# Varying an antibody Fv against ribosomal protein eS17

The starting design is an antibody Fv modelled against small ribosomal subunit protein eS17 from Thermofilaceae.

Target sequence: MGNVRTKLVKRTAKMLIEKFGDSFTTDFEYNKQKVAELIDVPSKKLRNLIAGYATRQVKRKKIIEAQISLRQEIPTTDEEEYIRQIEGV

Starting design: VH: QVQLVQSGAEVKKPGSSVKVSCKASGYNFDFYSISWVRQAPGQGLEWIGGIRITFDAINYNAKFQGRVTITVDKSTTTAYMELSSLRSEDTAVYFCARLPKKDSRKSDGVWGQGTTVTVSS VL: DIQMTQSPSSLSASVGDRVTITCKASQSISSYLAWYQQKPGKAPKFLIYAASSRASGVPDRFSGSGSGTDFTLTISSLQPEDFATYFCQQYYSYPYTFGQGTKLEIK

In silico complex, binder last:
């Protein structure tokens, strides 16, 4: 049977984040409650697994967004070329 | 708009089976449970069972154990309830419904229009 | 199974009256109690969830109270459209169970 519950947990967490992404945070305890509010989960174990995966996905997304923002805010500038032209010759 | 639309009335003989459909629209079908509830003429409401669709987690009322099967087709957002070995006392209106759940902050109960099943010789 | 017992089984009242319907659970159900209105030939209509919260579109004259085993639905001033049968339902544990109903009739 492999990891049938693991696949279900991942799929469910991804669906919740896709539909309700702004509702999830990096706080696992908050996300546990949010999962229970948004979907009818059959057990506490399954709720906790979904919330854990959702929490990790939110943390990963925030890291990626921070990296993208840093790249977009640091231009390659004509200033660097201009300075090299002034100095090098 | 959230809607549950059920299949039409059925007349059945004792010993046969009936399968009632419930087409859902206007919401994320997978995220909610669907329950089946019946009402015999002049009587109250009786919960038959339900399914938590994302988890394929089915619960039946023990009164119906062995005679009822609840299924869903996610691609058509349709739930089904099949009741076998019909008896005259199974004559009732059968409803599908989204019933309240624990920890819900939404008043999201919705009922299908009902399907009359008549079991007669 | 959790039994839900409603009182009264029927009552007659006039437009403008205040009516009270009670529902008693055979064991504590916390606040996991819903109320429904049903007119003849129609599906039940959702009125109250979580014992006291009104569903969307339900008039302010409908209110619910209680927790544990004893619950009350109150209609503060009856309107002609309120004559119907009312059901309570617990959703604390499976199987979900309903009260036997209270028929509210025009006097």
């Amino acid at each position: 049977m492999g990891n049938v519950r693991t696949k279900l947990v991942k799929r469910t967490a991804k669906m919740l984040i896709e539909k309700f992404g702004d509702s999830f945070t990096t706080d696992f305890e908050y996300n546990k409650q949010k999962v229970a509010e948004l979907i009818d989960v059959p057990s506490k174990k399954l709720r906790n697994l979904i919330a854990g995966y959702a929490t990790r996905q939110v943390k990963r997304k925030k890291i990626i967004e921070a990296q993208i923002s840093l790249r977009q805010e640091i231009p390659t500038t004509d200033e660097e070329e201009y300075i090299r032209q002034i100095e090098g010759v | 708009q959230v809607q549950l639309v059920q299949s039409g009335a059925e007349v059945k003989k004792p010993g046969s089976s009936v399968k009632v459909s419930c087409k859902a629209s206007g919401y994320n079908f997978d995220f909610y449970s669907i329950s089946w509830v019946r009402q015999a003429p002049g009587q109250g409401l009786e919960w038959i069972g339900g399914i938590r669709i994302t988890f394929d987690a089915i619960n039946y009322n023990a009164k119906f154990q062995g005679r009822v099967t609840i299924t869903v087709d996610k691609s058509t957002t349709t739930a089904y309830m099949e009741l076998s070995s019909l008896r005259s006392e199974d004559t009732a209106v059968y409803f599908c419904a989204r019933l309240p759940k624990k920890d819900s902050r939404k008043s999201d109960g919705v009922w299908g229009q009902g399907t009359t099943v008549t079991v007669s010789s | 199974d959790i039994q839900m017992t409603q009182s009264p089984s029927s009552l007659s009242a006039s437009v403008g009256d205040r009516v009270t319907i009670t529902c008693k659970a055979s064991q504590s159900i916390s606040s996991y109690l819903a109320w429904y209105q049903q007119k003849p030939g129609k599906a039940p209509k959702f009125l109250i969830y979580a014992a006291s919260s009104r569903a969307s579109g339900v008039p302010d004259r409908f209110s619910g109270s209680g927790s544990g085993t004893d619950f009350t639905l109150t209609i503060s001033s009856l309107q002609p459209e309120d004559f119907a049968t009312y059901f309570c339902q617990q959703y604390y544990s499976y199987p979900y169970t309903f009260g036997q109903g209270t028929k509210l009739e025009i006097k």

Every statement about binding rests on a computed assessment of a predicted structure, not on measurement. Numbering is sequential along each chain, not by an antibody scheme. Binder residues carry a chain label, VH or VL; unlabelled residues belong to the target.

The contacts come from VH. In CDR-H1, VH Phe31 lies against a target helix around Met15 and Phe20. In CDR-H2, VH Phe55 sits between helical Leu8, Leu46 and Ile50 and the target loop running from Ile39 to Pro42. That loop's Asp40 meets VH Ser33, VH Arg52 and VH Lys101, while CDR-H3 also reaches Ala36 and Glu37.

Each variant is made from, and compared with, the best design so far, called the incumbent.

## 1. VH p.Lys102Thr

Threonine replaces a CDR-H3 lysine that has no steady contact with the target. The variant ranks worse and is set aside. It cannot be placed on the target with confidence, so contacts do not explain the loss.

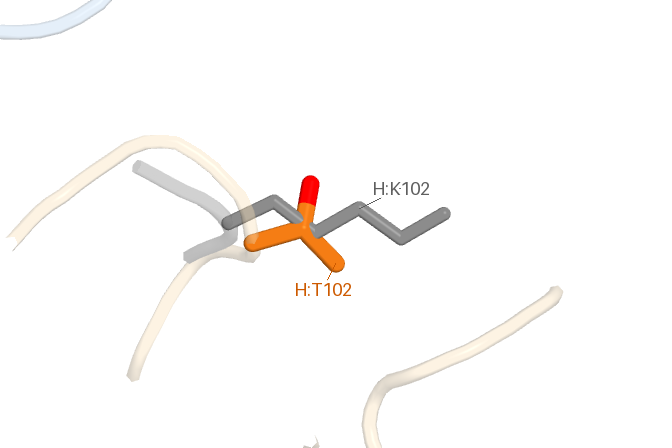
VH p.Lys102Thr laid onto the earlier pose, old side chain gray and new orange, with no target residue (otherwise blue) near enough to draw. Here and below, any dashes link polar atoms that lie close in one sampled model; the description keeps to bonds found in a majority of the models.

## 2. VH p.Phe31Leu

VH Phe31 rests against Met15, Leu16, Lys19, Phe20 and Ile39. With leucine there, predicted binding is stronger, and the variant becomes the incumbent. Leucine keeps only Phe20 and Ile39, suggesting that a hydrophobic fit to these residues matters more than the ring's wider coverage.

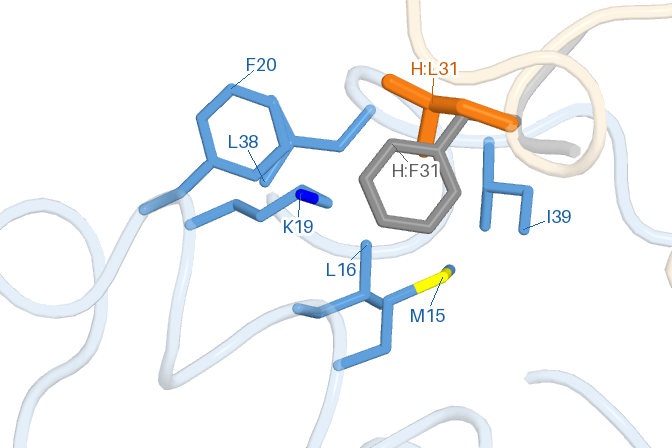
VH p.Phe31Leu with target Met15, Leu16, Lys19, Phe20 and Ile39.

## 3. VH p.Ser104Tyr

VH Ser104 in CDR-H3, which makes no lasting contact, becomes tyrosine. Computed binding goes down, and serine stays. The ring only grazes Ala36, Glu37, Ile39 and Asp40, while VH Thr54 loses Thr12. The added bulk may disturb the interface without finding a seat of its own.

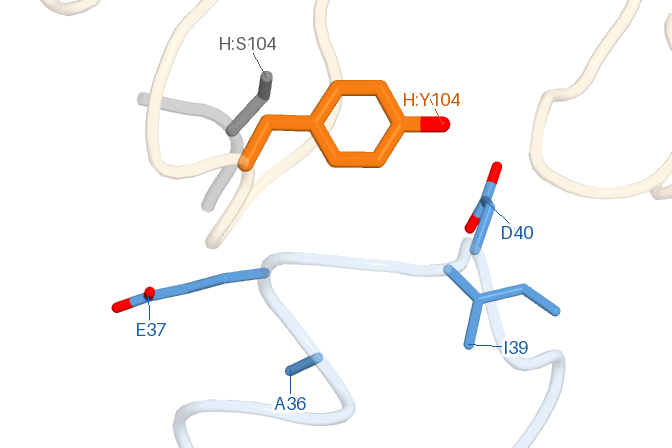
VH p.Ser104Tyr with target Ala36, Glu37, Ile39 and Asp40.

## 4. VH p.Asp103Ile

This change puts hydrophobic isoleucine in place of the CDR-H3 aspartate lying against Ala36. The result is a poorer predicted binder and is dropped. No reliable pose emerges, which leaves the cause open.

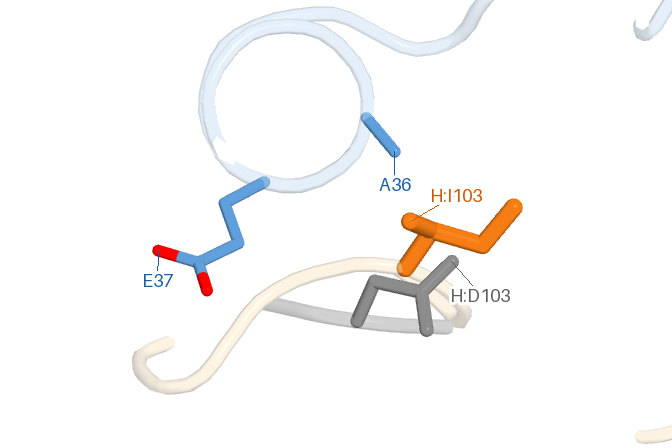
VH p.Asp103Ile laid onto the earlier pose, beside target Ala36 and Glu37.

## 5. VH p.Phe55Trp

In the incumbent, VH Phe55 nestles among Leu8, Thr12, Ile39, Val41, Pro42, Leu46 and Ile50. Tryptophan ranks far worse, so phenylalanine remains. The variant's placement is uncertain, but a plausible inference is that this largely hydrophobic pocket cannot take the larger double ring.

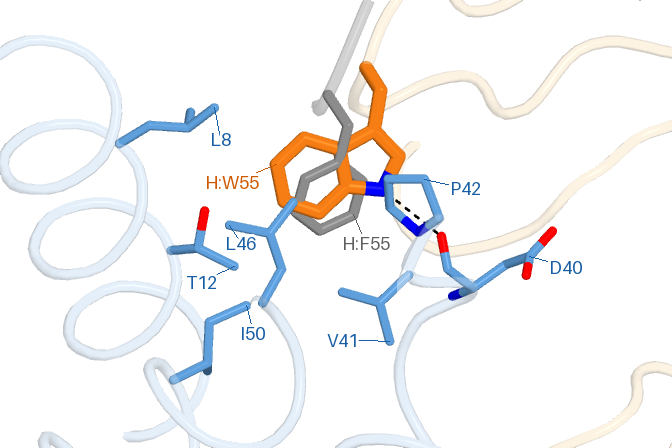
VH p.Phe55Trp among target Leu8, Thr12, Val41, Pro42, Leu46 and Ile50.

## 6. VH p.Thr54Tyr

VH Thr54 in CDR-H2, which touches Thr12 and Ile39, becomes tyrosine. Computed binding goes up, and the change is carried forward. Tyrosine keeps both contacts, reaches Met15 and hydrogen-bonds to Thr12; its ring probably covers the helix face more fully.

The surroundings shift too. VH Leu31 gains Met15 and a backbone-to-backbone hydrogen bond with Asp40, and VH Arg105 trades contact with Glu37 for a hydrogen bond to Gln33. VH Asn28 loses Lys19, and VH Phe55 loses Ile50.

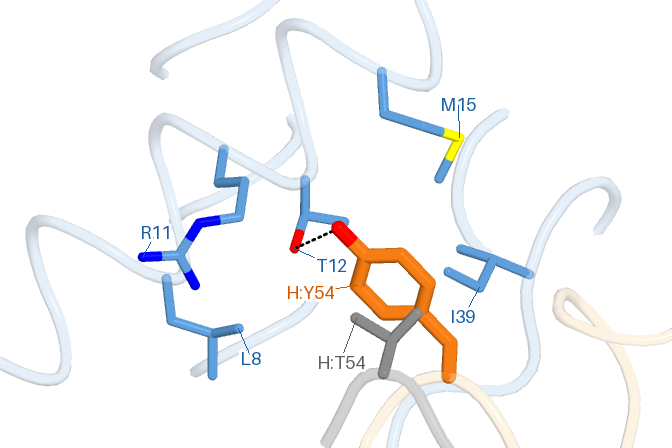
VH p.Thr54Tyr with target Leu8, Arg11, Thr12, Met15 and Ile39.

## 7. VH p.Ser33Ile

Isoleucine replaces the CDR-H1 serine that hydrogen-bonds to Asp40. Predicted binding is weaker, and the incumbent stands. Isoleucine presses against Asp40 and bonds to it only through its own backbone, while the salt bridge to Asp40 passes from VH Arg52 to VH Lys101. A bulky nonpolar group is probably a poor neighbour for this carboxylate.

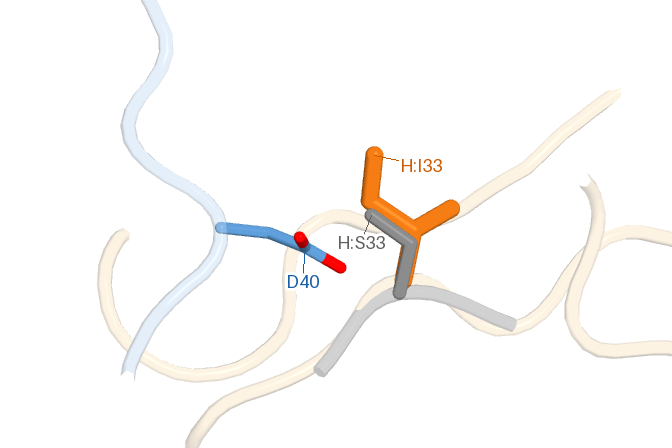
VH p.Ser33Ile beside target Asp40.

## 8. VH p.Ser33Asn

The same serine, with its hydrogen bond to Asp40, now becomes asparagine. The variant ranks about the same and is not adopted. Asparagine preserves the bond, which may explain the tie. VH Phe55 regains Ile50, and VH Arg105 loses its bond to Gln33.

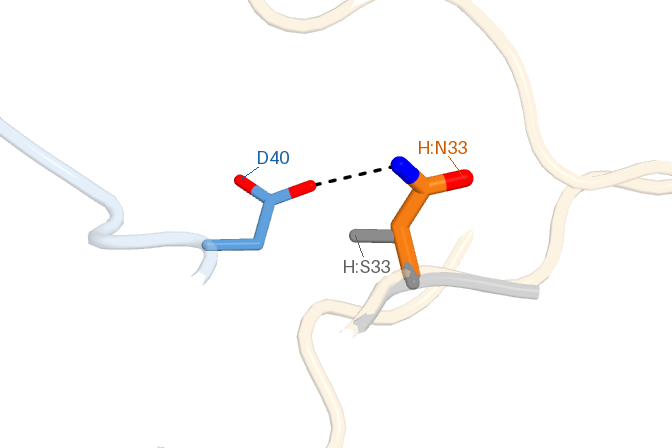
VH p.Ser33Asn beside target Asp40.

## 9. VH p.Tyr32Gly

VH Tyr32 in CDR-H1 only brushes Glu37, Leu38 and Asp40; glycine removes its side chain entirely. This variant is a far better predicted binder and takes over as incumbent. Glycine itself scarcely meets Asp40, but VH Phe55 recovers Ile50, and VH Lys101 replaces VH Arg52 in the salt bridge to Asp40. Removing the ring, or freeing the backbone, may let neighbouring residues settle better around the target loop.

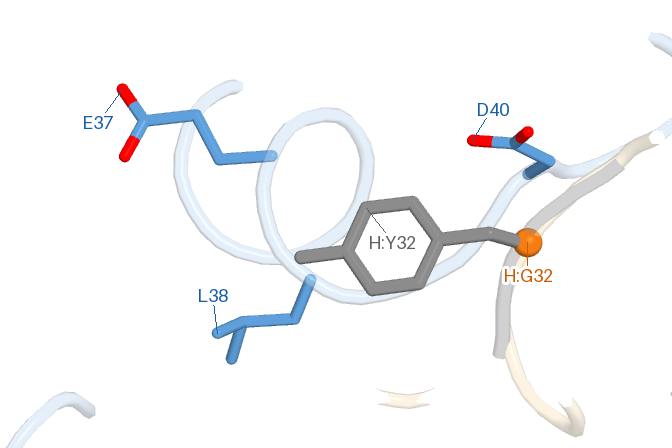
VH p.Tyr32Gly with target Glu37, Leu38 and Asp40.

## 10. VH p.Tyr54Leu

VH Tyr54 covers Thr12, Met15 and Ile39 and hydrogen-bonds to Thr12. With leucine in its place, computed binding goes down sharply, so tyrosine is kept. Leucine holds only Ile39 and seems too short to span the gap to the helix.

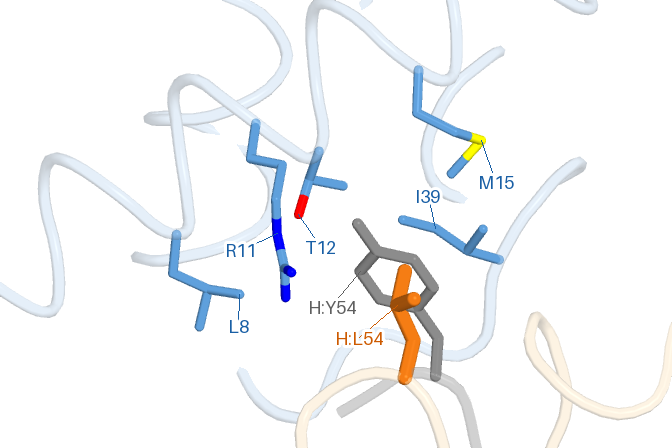
VH p.Tyr54Leu with target Leu8, Arg11, Thr12, Met15 and Ile39.

## 11. VH p.Arg105Tyr

Tyrosine replaces the CDR-H3 arginine that touches and hydrogen-bonds to Gln33. Predicted binding is essentially unchanged, and the incumbent stays. The ring lies against Glu37 instead, apparently exchanging one peripheral contact for another of similar worth.

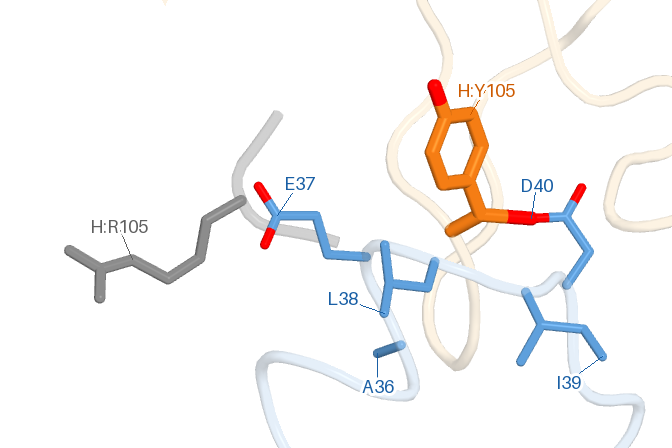
VH p.Arg105Tyr, with the old binder laid onto the new pose, near target Ala36 through Asp40.

## 12. VH p.Leu31Val

VH Leu31 contacts Met15, Phe20 and Ile39, and its backbone bonds to that of Asp40. Shortened to valine, it gives a far poorer predicted binder, which is discarded. Valine keeps Met15, Ile39 and the backbone bond and picks up Leu38, but misses Phe20. Reaching that ring appears to matter.

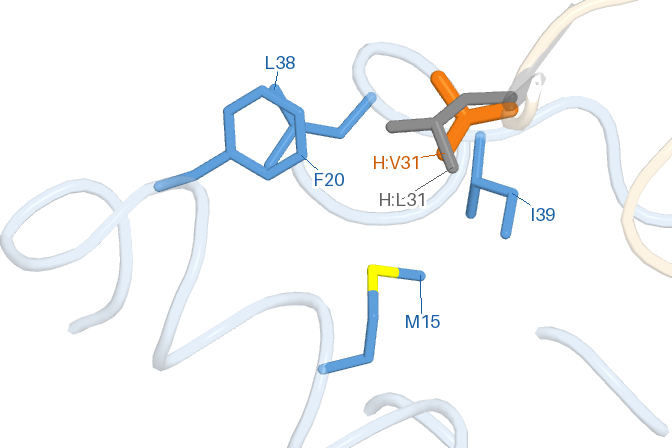
VH p.Leu31Val with target Met15, Phe20, Leu38 and Ile39.

## 13. VH p.Leu31Asp

Aspartate puts a charge where VH Leu31 meets Met15, Phe20 and Ile39. Predicted binding is much weaker, and leucine remains. Aspartate forms a salt bridge with Lys19 and retains Ile39 and the backbone bond, but loses Met15 and Phe20. The ion pair probably cannot repay the loss of hydrophobic contact.

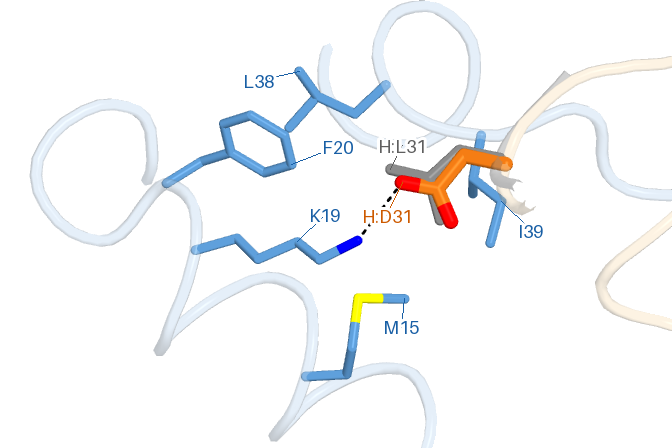
VH p.Leu31Asp with target Met15, Lys19, Phe20, Leu38 and Ile39.

## 14. VH p.Ser33Gly

VH Ser33 now sits against Asp40, bonding through both side chain and backbone. With glycine, computed binding holds about level, and serine is retained. Glycine hardly contacts Asp40, the salt bridge returns from VH Lys101 to VH Arg52, and VH Phe55 loses Ile50. The hydroxyl seems dispensable, perhaps because Asp40 has other partners.

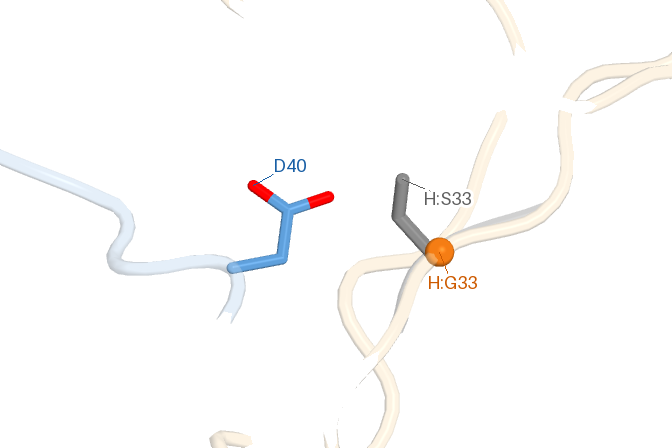
VH p.Ser33Gly beside target Asp40.

## 15. VH p.Tyr54Arg

Arginine replaces the tyrosine that bonds to Thr12 and lies across Thr12, Met15 and Ile39. The variant ranks far worse and is dropped. Arginine reproduces those contacts, yet VH Phe55 and VH Lys101 both lose Asp40, salt bridge included. A flexible, charged side chain may suit this largely nonpolar surface poorly and unsettle the hold on the loop.

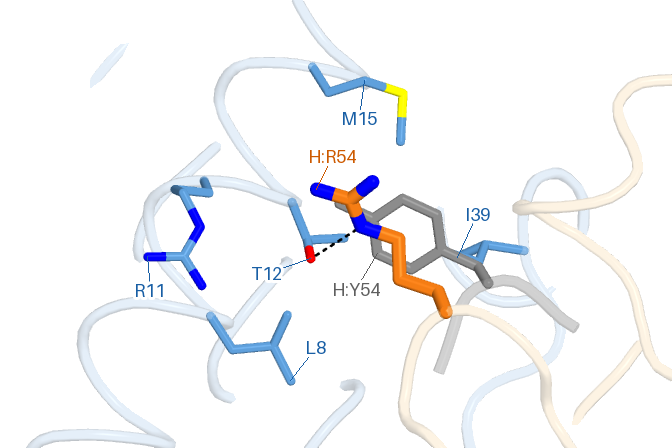
VH p.Tyr54Arg with target Leu8, Arg11, Thr12, Met15 and Ile39.

## 16. VH p.Arg52Thr

VH Arg52 in CDR-H2 runs along Asp40, Val41 and Pro42 and hydrogen-bonds to the Val41 backbone. The threonine variant ranks better and becomes the incumbent. Threonine touches just Asp40 and Val41; VH Tyr54 loses its bond to Thr12, and VH Phe55 loses Asp40. These losses do not explain the gain, though with VH Lys101 already pairing with Asp40, a second long cation may be surplus.

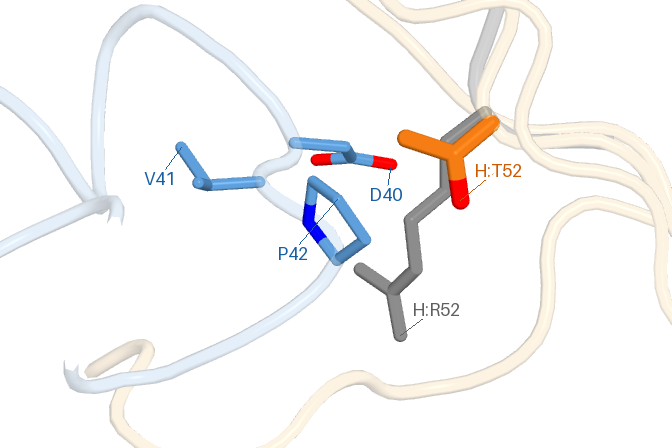
VH p.Arg52Thr with target Asp40, Val41 and Pro42.

## 17. VH p.Arg105Thr

VH Arg105, by now only skimming Gln33, becomes threonine. Predicted binding is about the same, so arginine stays. Threonine meets Gln33 just as lightly, consistent with a position that contributes little.

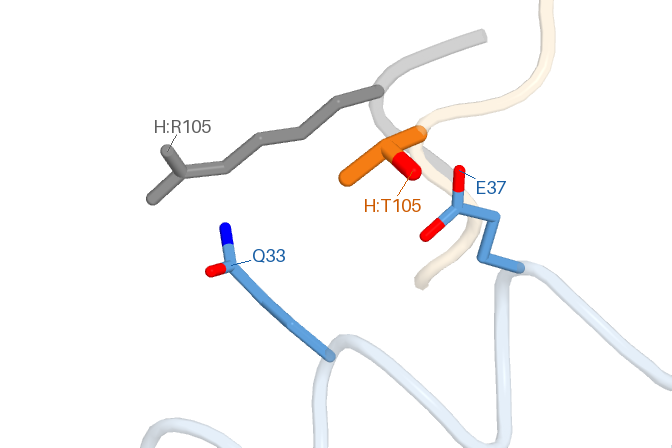
VH p.Arg105Thr with target Gln33 and Glu37.

## 18. VH p.Tyr54Leu

Leucine again replaces VH Tyr54, which still covers Thr12, Met15 and Ile39 but no longer bonds to Thr12. The variant is a far poorer predicted binder, and tyrosine stays. Leucine makes only glancing contact with those residues, suggesting that tyrosine's value lies more in its ring than in its hydrogen bond.

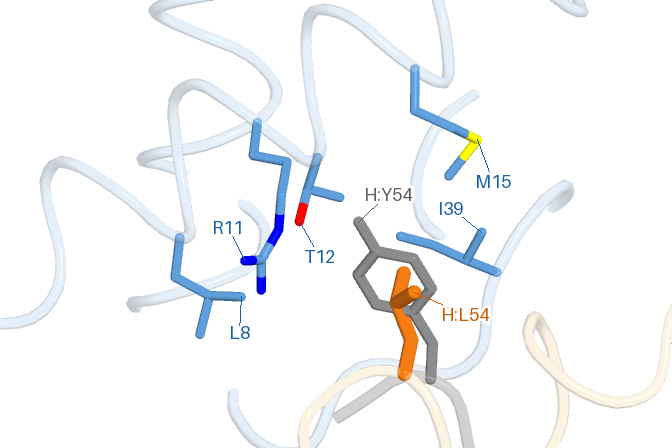
VH p.Tyr54Leu with target Leu8, Arg11, Thr12, Met15 and Ile39.

## The best design and what the target wants

Variant 16 is the best overall: VH: QVQLVQSGAEVKKPGSSVKVSCKASGYNFDLGSISWVRQAPGQGLEWIGGITIYFDAINYNAKFQGRVTITVDKSTTTAYMELSSLRSEDTAVYFCARLPKKDSRKSDGVWGQGTTVTVSS VL: DIQMTQSPSSLSASVGDRVTITCKASQSISSYLAWYQQKPGKAPKFLIYAASSRASGVPDRFSGSGSGTDFTLTISSLQPEDFATYFCQQYYSYPYTFGQGTKLEIK

It carries VH p.Phe31Leu + p.Tyr32Gly + p.Arg52Thr + p.Thr54Tyr, with VL unchanged. It ranks far better than the start, and its interface is predicted with confidence.

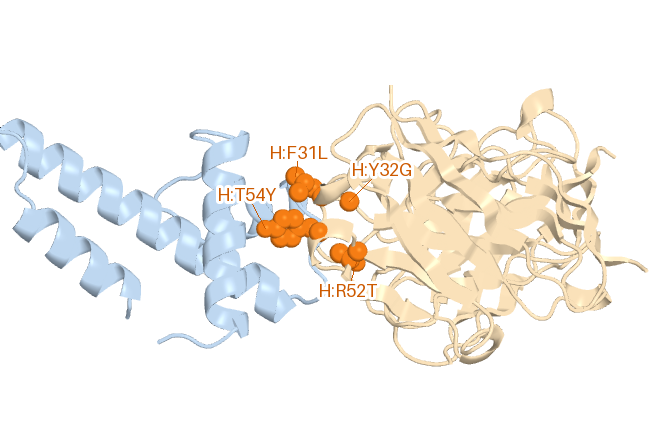
The final complex, target pale blue and binder pale orange, with side chains that differ from the start as orange spheres.

The predictions favor hydrophobic side chains gathered around Ile39 and the neighbouring helices. At VH position 31 they favor leucine, which reaches Met15, Lys19 and Phe20, over phenylalanine and especially over valine or aspartate. At VH 54 they favor tyrosine's ring across Thr12 and Met15, with leucine and arginine far behind. At VH 55, phenylalanine suits the pocket by Leu8, Leu46 and Ile50, and tryptophan is best avoided.

Around Asp40, the predictions favor polar partners and little bulk: a backbone bond from VH Leu31, a salt bridge from VH Lys101, glycine at VH 32 and threonine at VH 52. VH 33 accepts serine, asparagine or glycine, but fares worse with isoleucine. In CDR-H3, VH 105 tolerates both replacements tried, whereas each change at VH 102 to 104 weakens predicted binding, so sparse contact alone does not mark a position as free to vary.